Student: The target is 2-oxo-4-hydroxy-4-carboxy-5-ureidoimidazoline decarboxylase from Alicyclobacillus: MTPGAWQELTRAAFSEIYGDCFEHSPHFAARLYDLGPFSDWAEVERAVRCVVFQAPQREQEALIQAHPRLGQQSPMSALSSQEQRQSGLANLDPERAAELQQLTRAYEEKHGFPFILCVHGKRPEDILASVRERLNQTQETEFQRALEEICCIALQRLKARSAATRS

The starting minibinder, our first baseline, is: DLRRIFENPEFRRQLRELMEKYRRQPRQLRERFRRQGGRGRREFRRRMRRQLETFFFLLKQAIKRQRRRMQ

Here is the predicted structure of the unmutated complex.
């Protein structure tokens, strides 16, 4: 299904299909639908950014806190599990896995929210480099960066779900 | 076509609400980052760019929806 075909869905049907593209936060998908119709993925990307960055801060905080930690063997959504497997995080050697766990734990201790990274198209060394760099940023900078990464995650999930959904 | 969209009373109400929402934000953002010096100026510019991009995108989408209603 293409973004142009989303207008053929009801708001409820769209939310049923795409609600989990926003981690445990399906009301963002309903708001995305309301910004349609969309001609292409560039418009969808802008709309995703609008719904995320224009949300009240308490909702942004809840959205951030709903994300699983990278490289952890905790329960997580099927979408999150698939994304980590595709990046190679599930098969990381023990030394790198321990480093990732240590760094993401330190990040959360410093900033008060989990480290969020859109892992699409990234290798484990890129991911480790990112968490090392972002440990050195301010909490305010990282809050905005987390929202940017969530937009990337949501967009990749919307694309994948749309490719799997027959039009 | 475009003239009819901007003359529509409901569209004009939506446009006024959108413009009012984004008219006051520059002052609020400037005050928030005033104490941060150069880093504050860069963050202010980034946030202002985001607000402008959001405004014009929402305007474009509102026009698109109104055009479809009139077809």
């Amino acid at each position: 299904m293409t973004p142009g075909a989303w207008q053929e869905l009801t708001r409820a049907a769209f939310s049923e299909i795409y609600g989990d593209c926003f981690e445990h936060s399906p009301h963002f998908a309903a708001r995305l639908y309301d910004l349609g119709p969309f001609s292409d993925w560039a418009e969808v990307e802008r709309a995703v950014r609008c719904v995320v960055f224009q949300a009240p801060q308490r909702e942004q905080e809840a959205l951030i806190q709903a994300h699983p930690r990278l490289g952890q063997q905790s329960p997580m959504s099927a979408l999150s599990s698939q994304e980590q497997r595709q990046s190679g995080l599930a098969n990381l050697d023990p030394e790198r896995a321990a480093e990732l766990q240590q760094l993401t734990r330190a990040y959360e201790e410093k900033h008060g929210f989990p480290f969020i990274l859109c892992v699409h198209g990234k290798r484990p060394e890129d991911i480790l480099a990112s968490v090392r760099e972002r440990l050195n940023q301010t909490q305010e900078t990282e809050f905005q960066r987390a929202l940017e990464e969530i937009c990337c995650i949501a967009l990749q999930r919307l694309k994948a779900r749309s490719a799997a959904t027959r039009s | 076509d475009l003239r009819r969209i901007f003359e529509n009373p409901e569209f004009r109400r939506q446009l006024r609400e959108l413009m009012e929402k984004y008219r006051r934000q520059p002052r609020q953002l400037r005050e928030r980052f005033r104490r941060q010096g150069g880093r504050g100026r860069r963050e202010f510019r980034r946030r202002m760019r985001r607000q402008l991009e959001t405004f014009f995108f929402l305007l474009k989408q509102a026009i698109k929806r109104q055009r479809r209603r009139m077809q």

Where does it sit?

Tutor: Mainly, its third helix lies along the target helix spanning E43 to Q54, reaching the target's G36–S39 loop at one end and E140 and Q144 at the other. The structures and binding effects are model predictions, so experiments might show something different.

Student: What does the mutant Q51N+F57Q do?

Tutor: Computed binding goes down sharply. Binder F57 rests against target E43, R46, A47 and C50, while Q51 only grazes target Q54. Neither replacement keeps a lasting contact, and the binder shifts position. Losing the ring is the likelier cause, though the two are not separated.

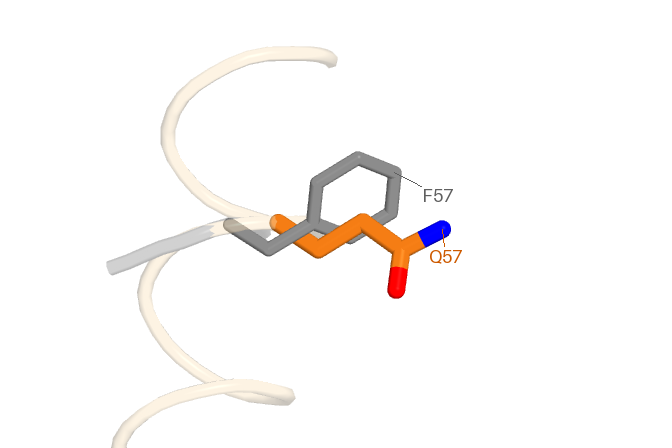
F57Q, with the old binder overlaid on the new pose; close-ups show old side chains gray, new ones orange and any nearby target residues blue. In every panel, a dashed line is a polar contact in that particular model; only those that persist from model to model count as bonds in the text.

Student: And E43D+R65M?

Tutor: The modelled interface deteriorates. Shortening binder E43 takes its charge away from target E140, which should be harmless. But binder R65 hydrogen-bonds to the backbone of target L35 and G36, and methionine, unable to donate such bonds, merely brushes the loop.

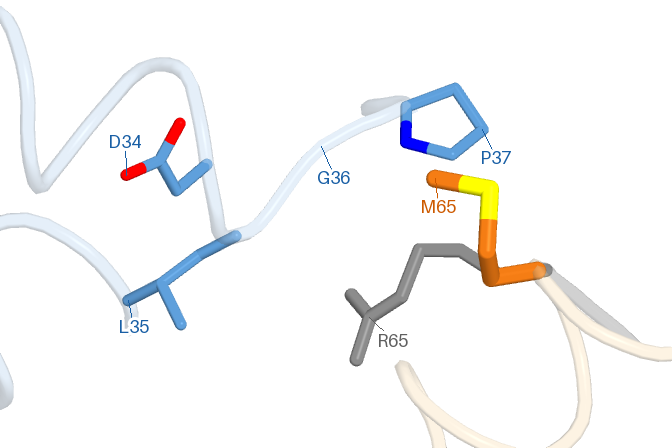
R65M beside target D34, L35, G36 and P37.

Student: What about E53A+T54F?

Tutor: The modelled interface improves, making this the baseline. Binder position 53 has no stable contact either way. At 54, threonine touches target C50 and Q54, whereas phenylalanine also reaches R49 and F53, plausibly burying more nonpolar surface. Binder Q51 gains a hydrogen bond to target Q54, and L58 now meets target C50.

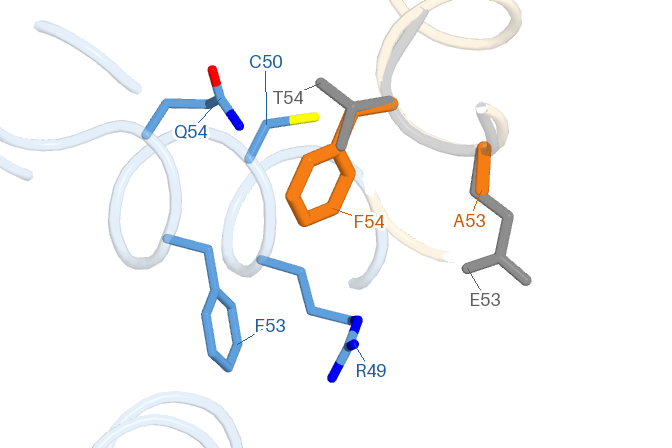
T54F and E53A with target R49, C50, F53 and Q54.

Student: How does K21I+K64F fare?

Tutor: Computed binding falls steeply, and the pose changes. Binder K64 hydrogen-bonds to target S39 and the P37 backbone and forms a salt bridge with target E43. Phenylalanine can do none of that. Position 21, in the binder's second helix, touches only lightly before and after.

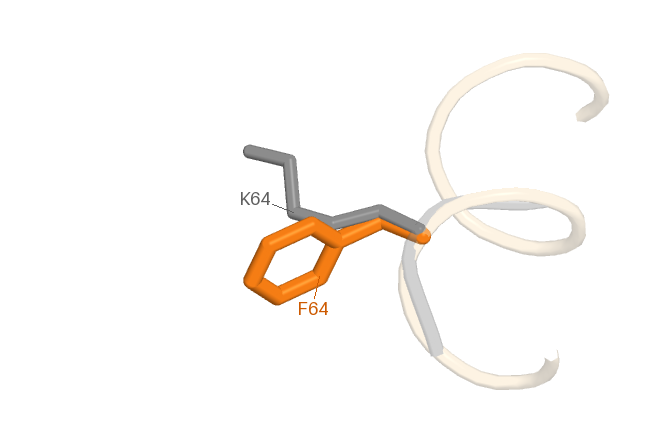
K64F, with the old binder overlaid on the new pose and no target residue near enough to draw.

Student: What happens with G40N+E43L?

Tutor: Computed binding goes up, and both replacements join the baseline. N40, in a binder loop, adds a hydrogen bond to target T141. Binder L43 trades a likely repulsion from target E140 for packing against E140, T141 and Q144. Binder Q36 also bonds to target E140, and R50 pairs with target E148. Either replacement could be responsible.

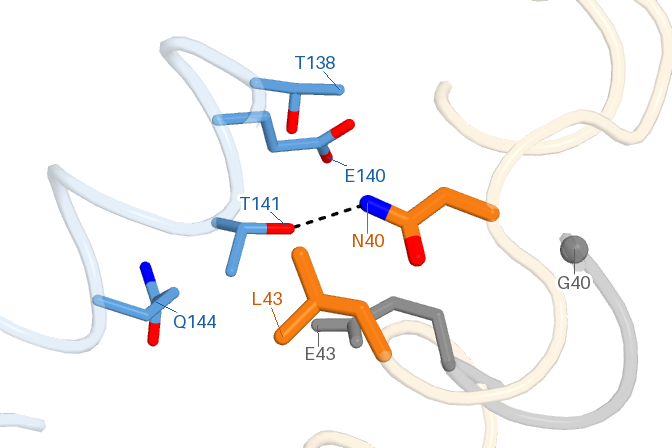
E43L and G40N near target T138, E140, T141 and Q144.

Student: And Q36A+F57H?

Tutor: The modelled interface deteriorates badly. Alanine removes binder Q36's hydrogen bond to target E140. Histidine at 57 retains only target C50, and the binder sits differently, so a smaller, more polar ring seems a poor substitute.

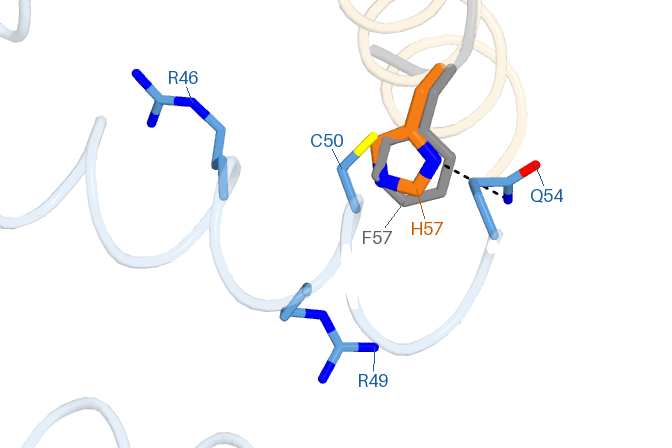
F57H near target R46, R49, C50 and Q54, with the old binder overlaid on the new pose.

Student: What does Q51Y+R65V give?

Tutor: A large drop in computed binding. Binder Y51 leans against target Q54 where glutamine made a hydrogen bond, and short, nonpolar V65 cannot bond to the target loop's backbone. Both losses may contribute.

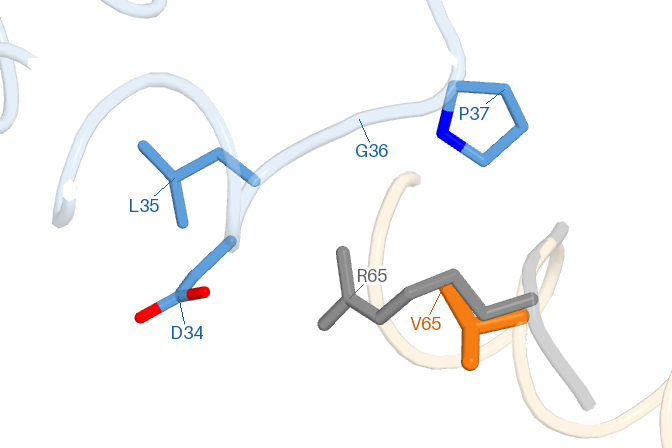
R65V beside target D34, L35, G36 and P37.

Student: How about R50W+F54D?

Tutor: The modelled interface deteriorates greatly. Binder W50 escapes the like charge of target R49 but gives up arginine's bonds to target Q144 and E148. D54 touches only target C50, putting a charge where the ring covered a broad patch. Binder L43 and R47 also lose contacts.

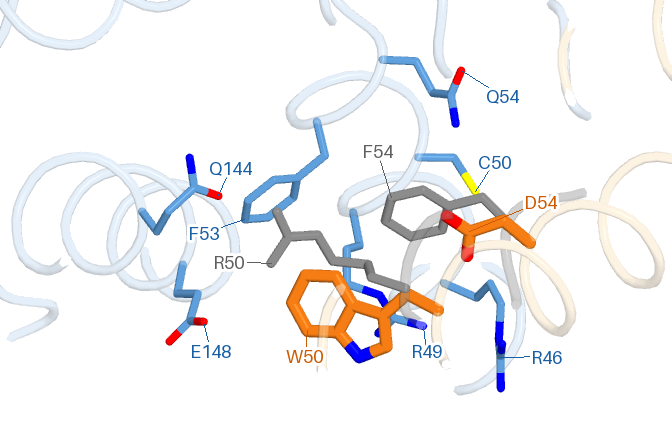
R50W and F54D with target R46, R49, C50, F53, Q54, Q144 and E148.

Student: And K21D+K64E?

Tutor: Computed binding goes far down. The binder cannot be placed reliably, so the new contacts are unknown. K21 hardly touches target Q54, whereas reversing K64's charge would turn its salt bridge with target E43 into repulsion, a plausible cause.

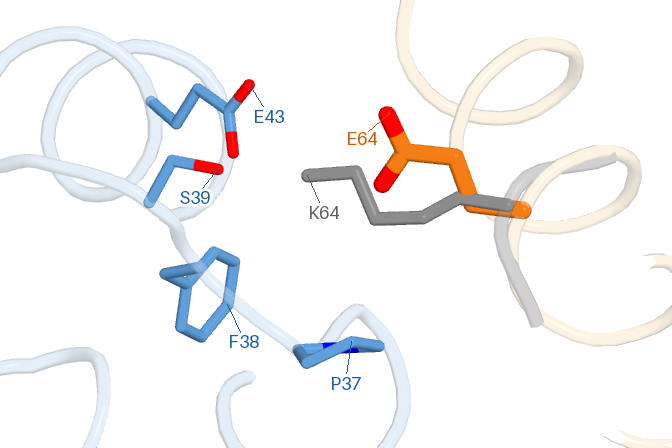
K64E, overlaid on the earlier pose, near target P37, F38, S39 and E43.

Student: What about F57S+R65F?

Tutor: Computed binding drops heavily, again without a trustworthy placement. Presumably serine is too small to cover the target's A47 and C50, while phenylalanine lacks the donors that binder R65 offers the loop.

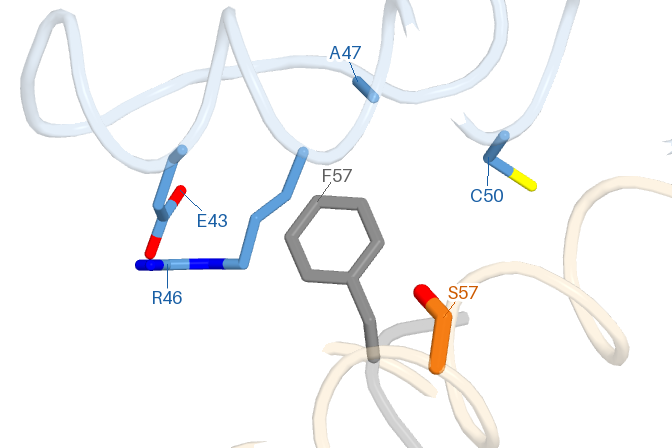
F57S with target E43, R46, A47 and C50.

Student: What does P26S+R32E do?

Tutor: The modelled interface improves, and this becomes the baseline. The contacts do not explain why. Neither new residue, both in the binder's second helix, steadily touches the target, and the old R32 only skims target Q57 and E140. Binder Q25 settles against target Q54, but Q36, R47 and Q51 each lose a polar interaction.

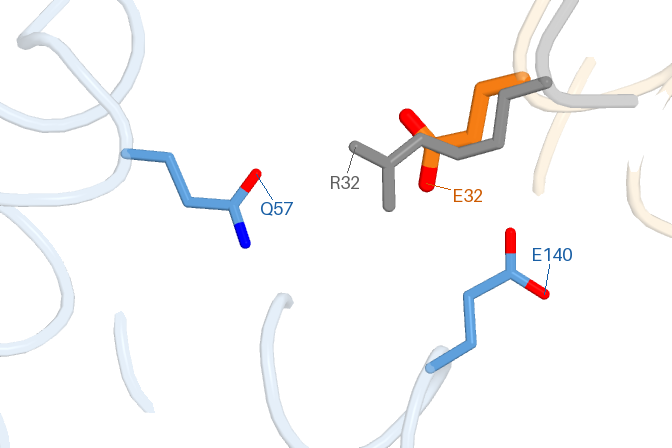
R32E near target Q57 and E140.

Student: And F54M+K60R?

Tutor: Computed binding is essentially unchanged, so the baseline stays. Binder M54 keeps target C50, F53 and Q54, missing only R49, which suggests a flexible hydrophobic chain can serve here. R60 loses lysine's salt bridge with target E43 and remains near the positive target R46.

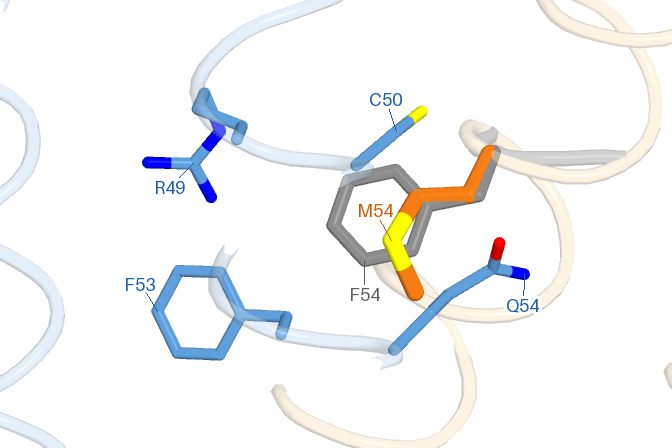
F54M with target R49, C50, F53 and Q54.

Student: How does L43A+F57M fare?

Tutor: The modelled interface deteriorates severely, and the binder moves. Alanine loses leucine's contacts with target E140 and Q144, while binder M57 holds only target C50. With two packing sites weakened together, neither alone can be blamed.

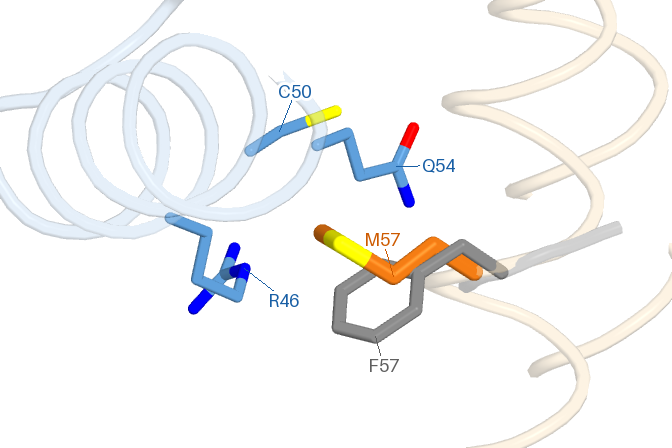
F57M near target R46, C50 and Q54, with the old binder overlaid on the new pose.

Student: What about F57L+L58R?

Tutor: Computed binding goes down a long way. Binder L57 keeps target R46, A47 and C50 but loses E43. R58 still meets target L35 and C50 and adds a hydrogen bond to Q54. Such modest contact changes hardly explain the drop, though the missing ring or a charge beside target L35 could matter.

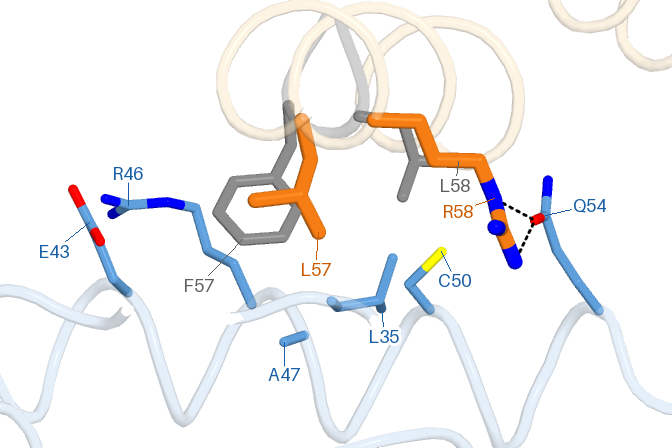
F57L and L58R with target L35, E43, R46, A47, C50 and Q54.

Student: And R47V+R65M?

Tutor: The modelled interface deteriorates. Binder V47 scarcely reaches target Q144, which arginine lies against, and M65 again forfeits the backbone bonds. Both mutants containing R65M decline, which points toward that replacement without isolating it.

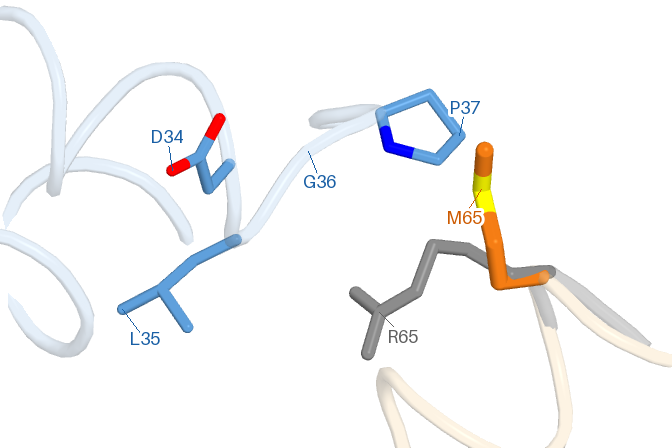
R65M next to target D34, L35, G36 and P37.

Student: What happens with L43F+F54R?

Tutor: Computed binding goes down. Binder F43 keeps target E140 and Q144 and adds T141, so suspicion falls on R54. It retains only target C50 and F53 and brings positive charge toward target R49. Binder K21 and Q25 also lose their hydrogen bonds to target Q54.

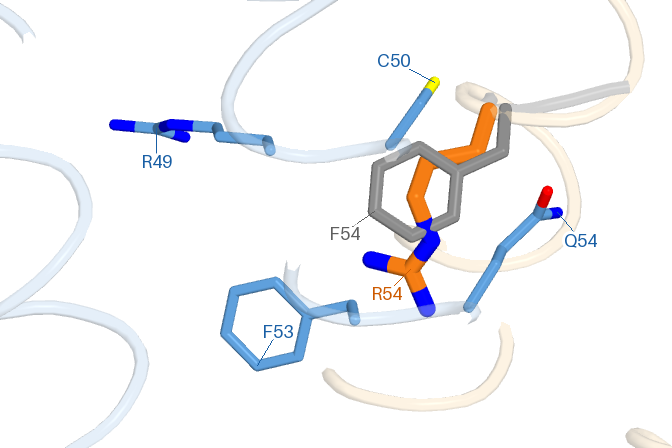
F54R with target R49, C50, F53 and Q54.

Student: How about E32R+R65Y?

Tutor: The modelled interface deteriorates. The restored binder R32 lightly touches target Q57 and E140, and R47 regains its salt bridge with E140. Y65, however, loses its hold on the target loop, probably because a rigid ring cannot imitate arginine's reach and bonding.

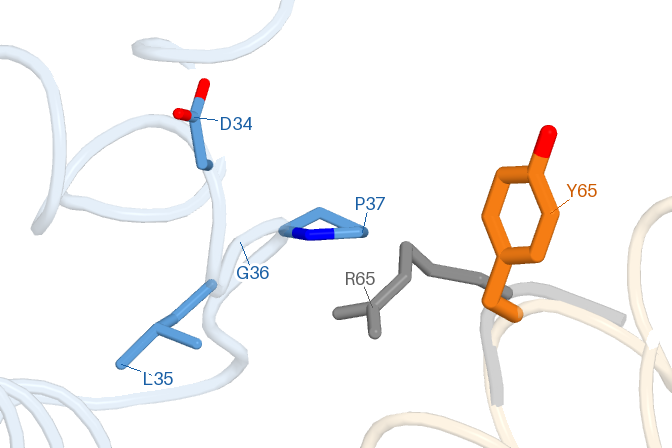
R65Y beside target D34, L35, G36 and P37.

Student: And F54Y+R65Y?

Tutor: Computed binding falls sharply. Binder Y54 touches the same target residues as phenylalanine, while Y65 again makes no lasting contact. Binder F57 loses target C50, and K21 its bond to target Q54. The decline exceeds that of E32R+R65Y, so the hydroxyl at 54 may carry its own cost.

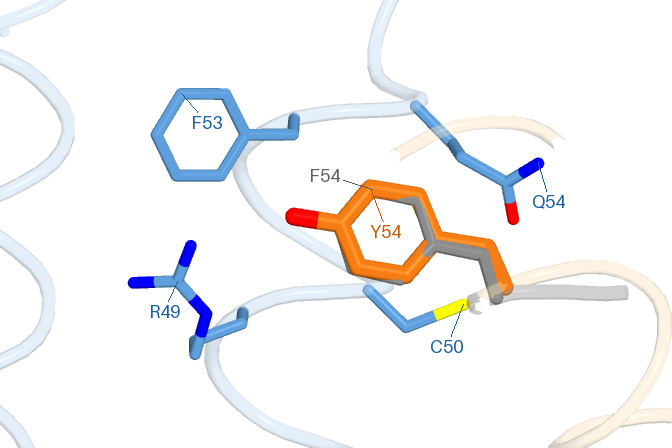
F54Y with target R49, C50, F53 and Q54.

Student: Which design comes out best?

Tutor: The baseline carrying P26S+R32E+G40N+E43L+E53A+T54F. Its interface is confidently modelled, and its computed binding is far above the start's.

Its sequence is: DLRRIFENPEFRRQLRELMEKYRRQSRQLREEFRRQGGRNRRLFRRRMRRQLAFFFFLLKQAIKRQRRRMQ

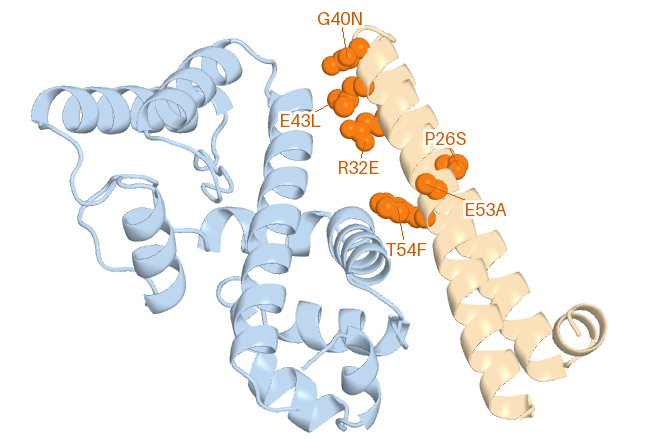
The final complex, with the target pale blue, the binder pale orange and side chains differing from the start as orange spheres.

Student: So what does this target want from a binder?

Tutor: The predictions favor a hydrophobic center around target C50: phenylalanine at binder 57, phenylalanine or perhaps methionine at 54, and leucine at 58. Toward the target's L35–S39 loop, they favor long hydrogen-bond donors, especially binder K64 and R65, accompanied by Q61 and R68. Near target E140, T141 and Q144, they favor leucine at binder 43 with asparagine at 40, while binder K21 and Q25 bond to target Q54.

They disfavor replacing binder F57, putting charge at 54, an acid or a ring at 64, and nonpolar or aromatic residues at 65. Since every replacement comes paired with another, these preferences remain inferences.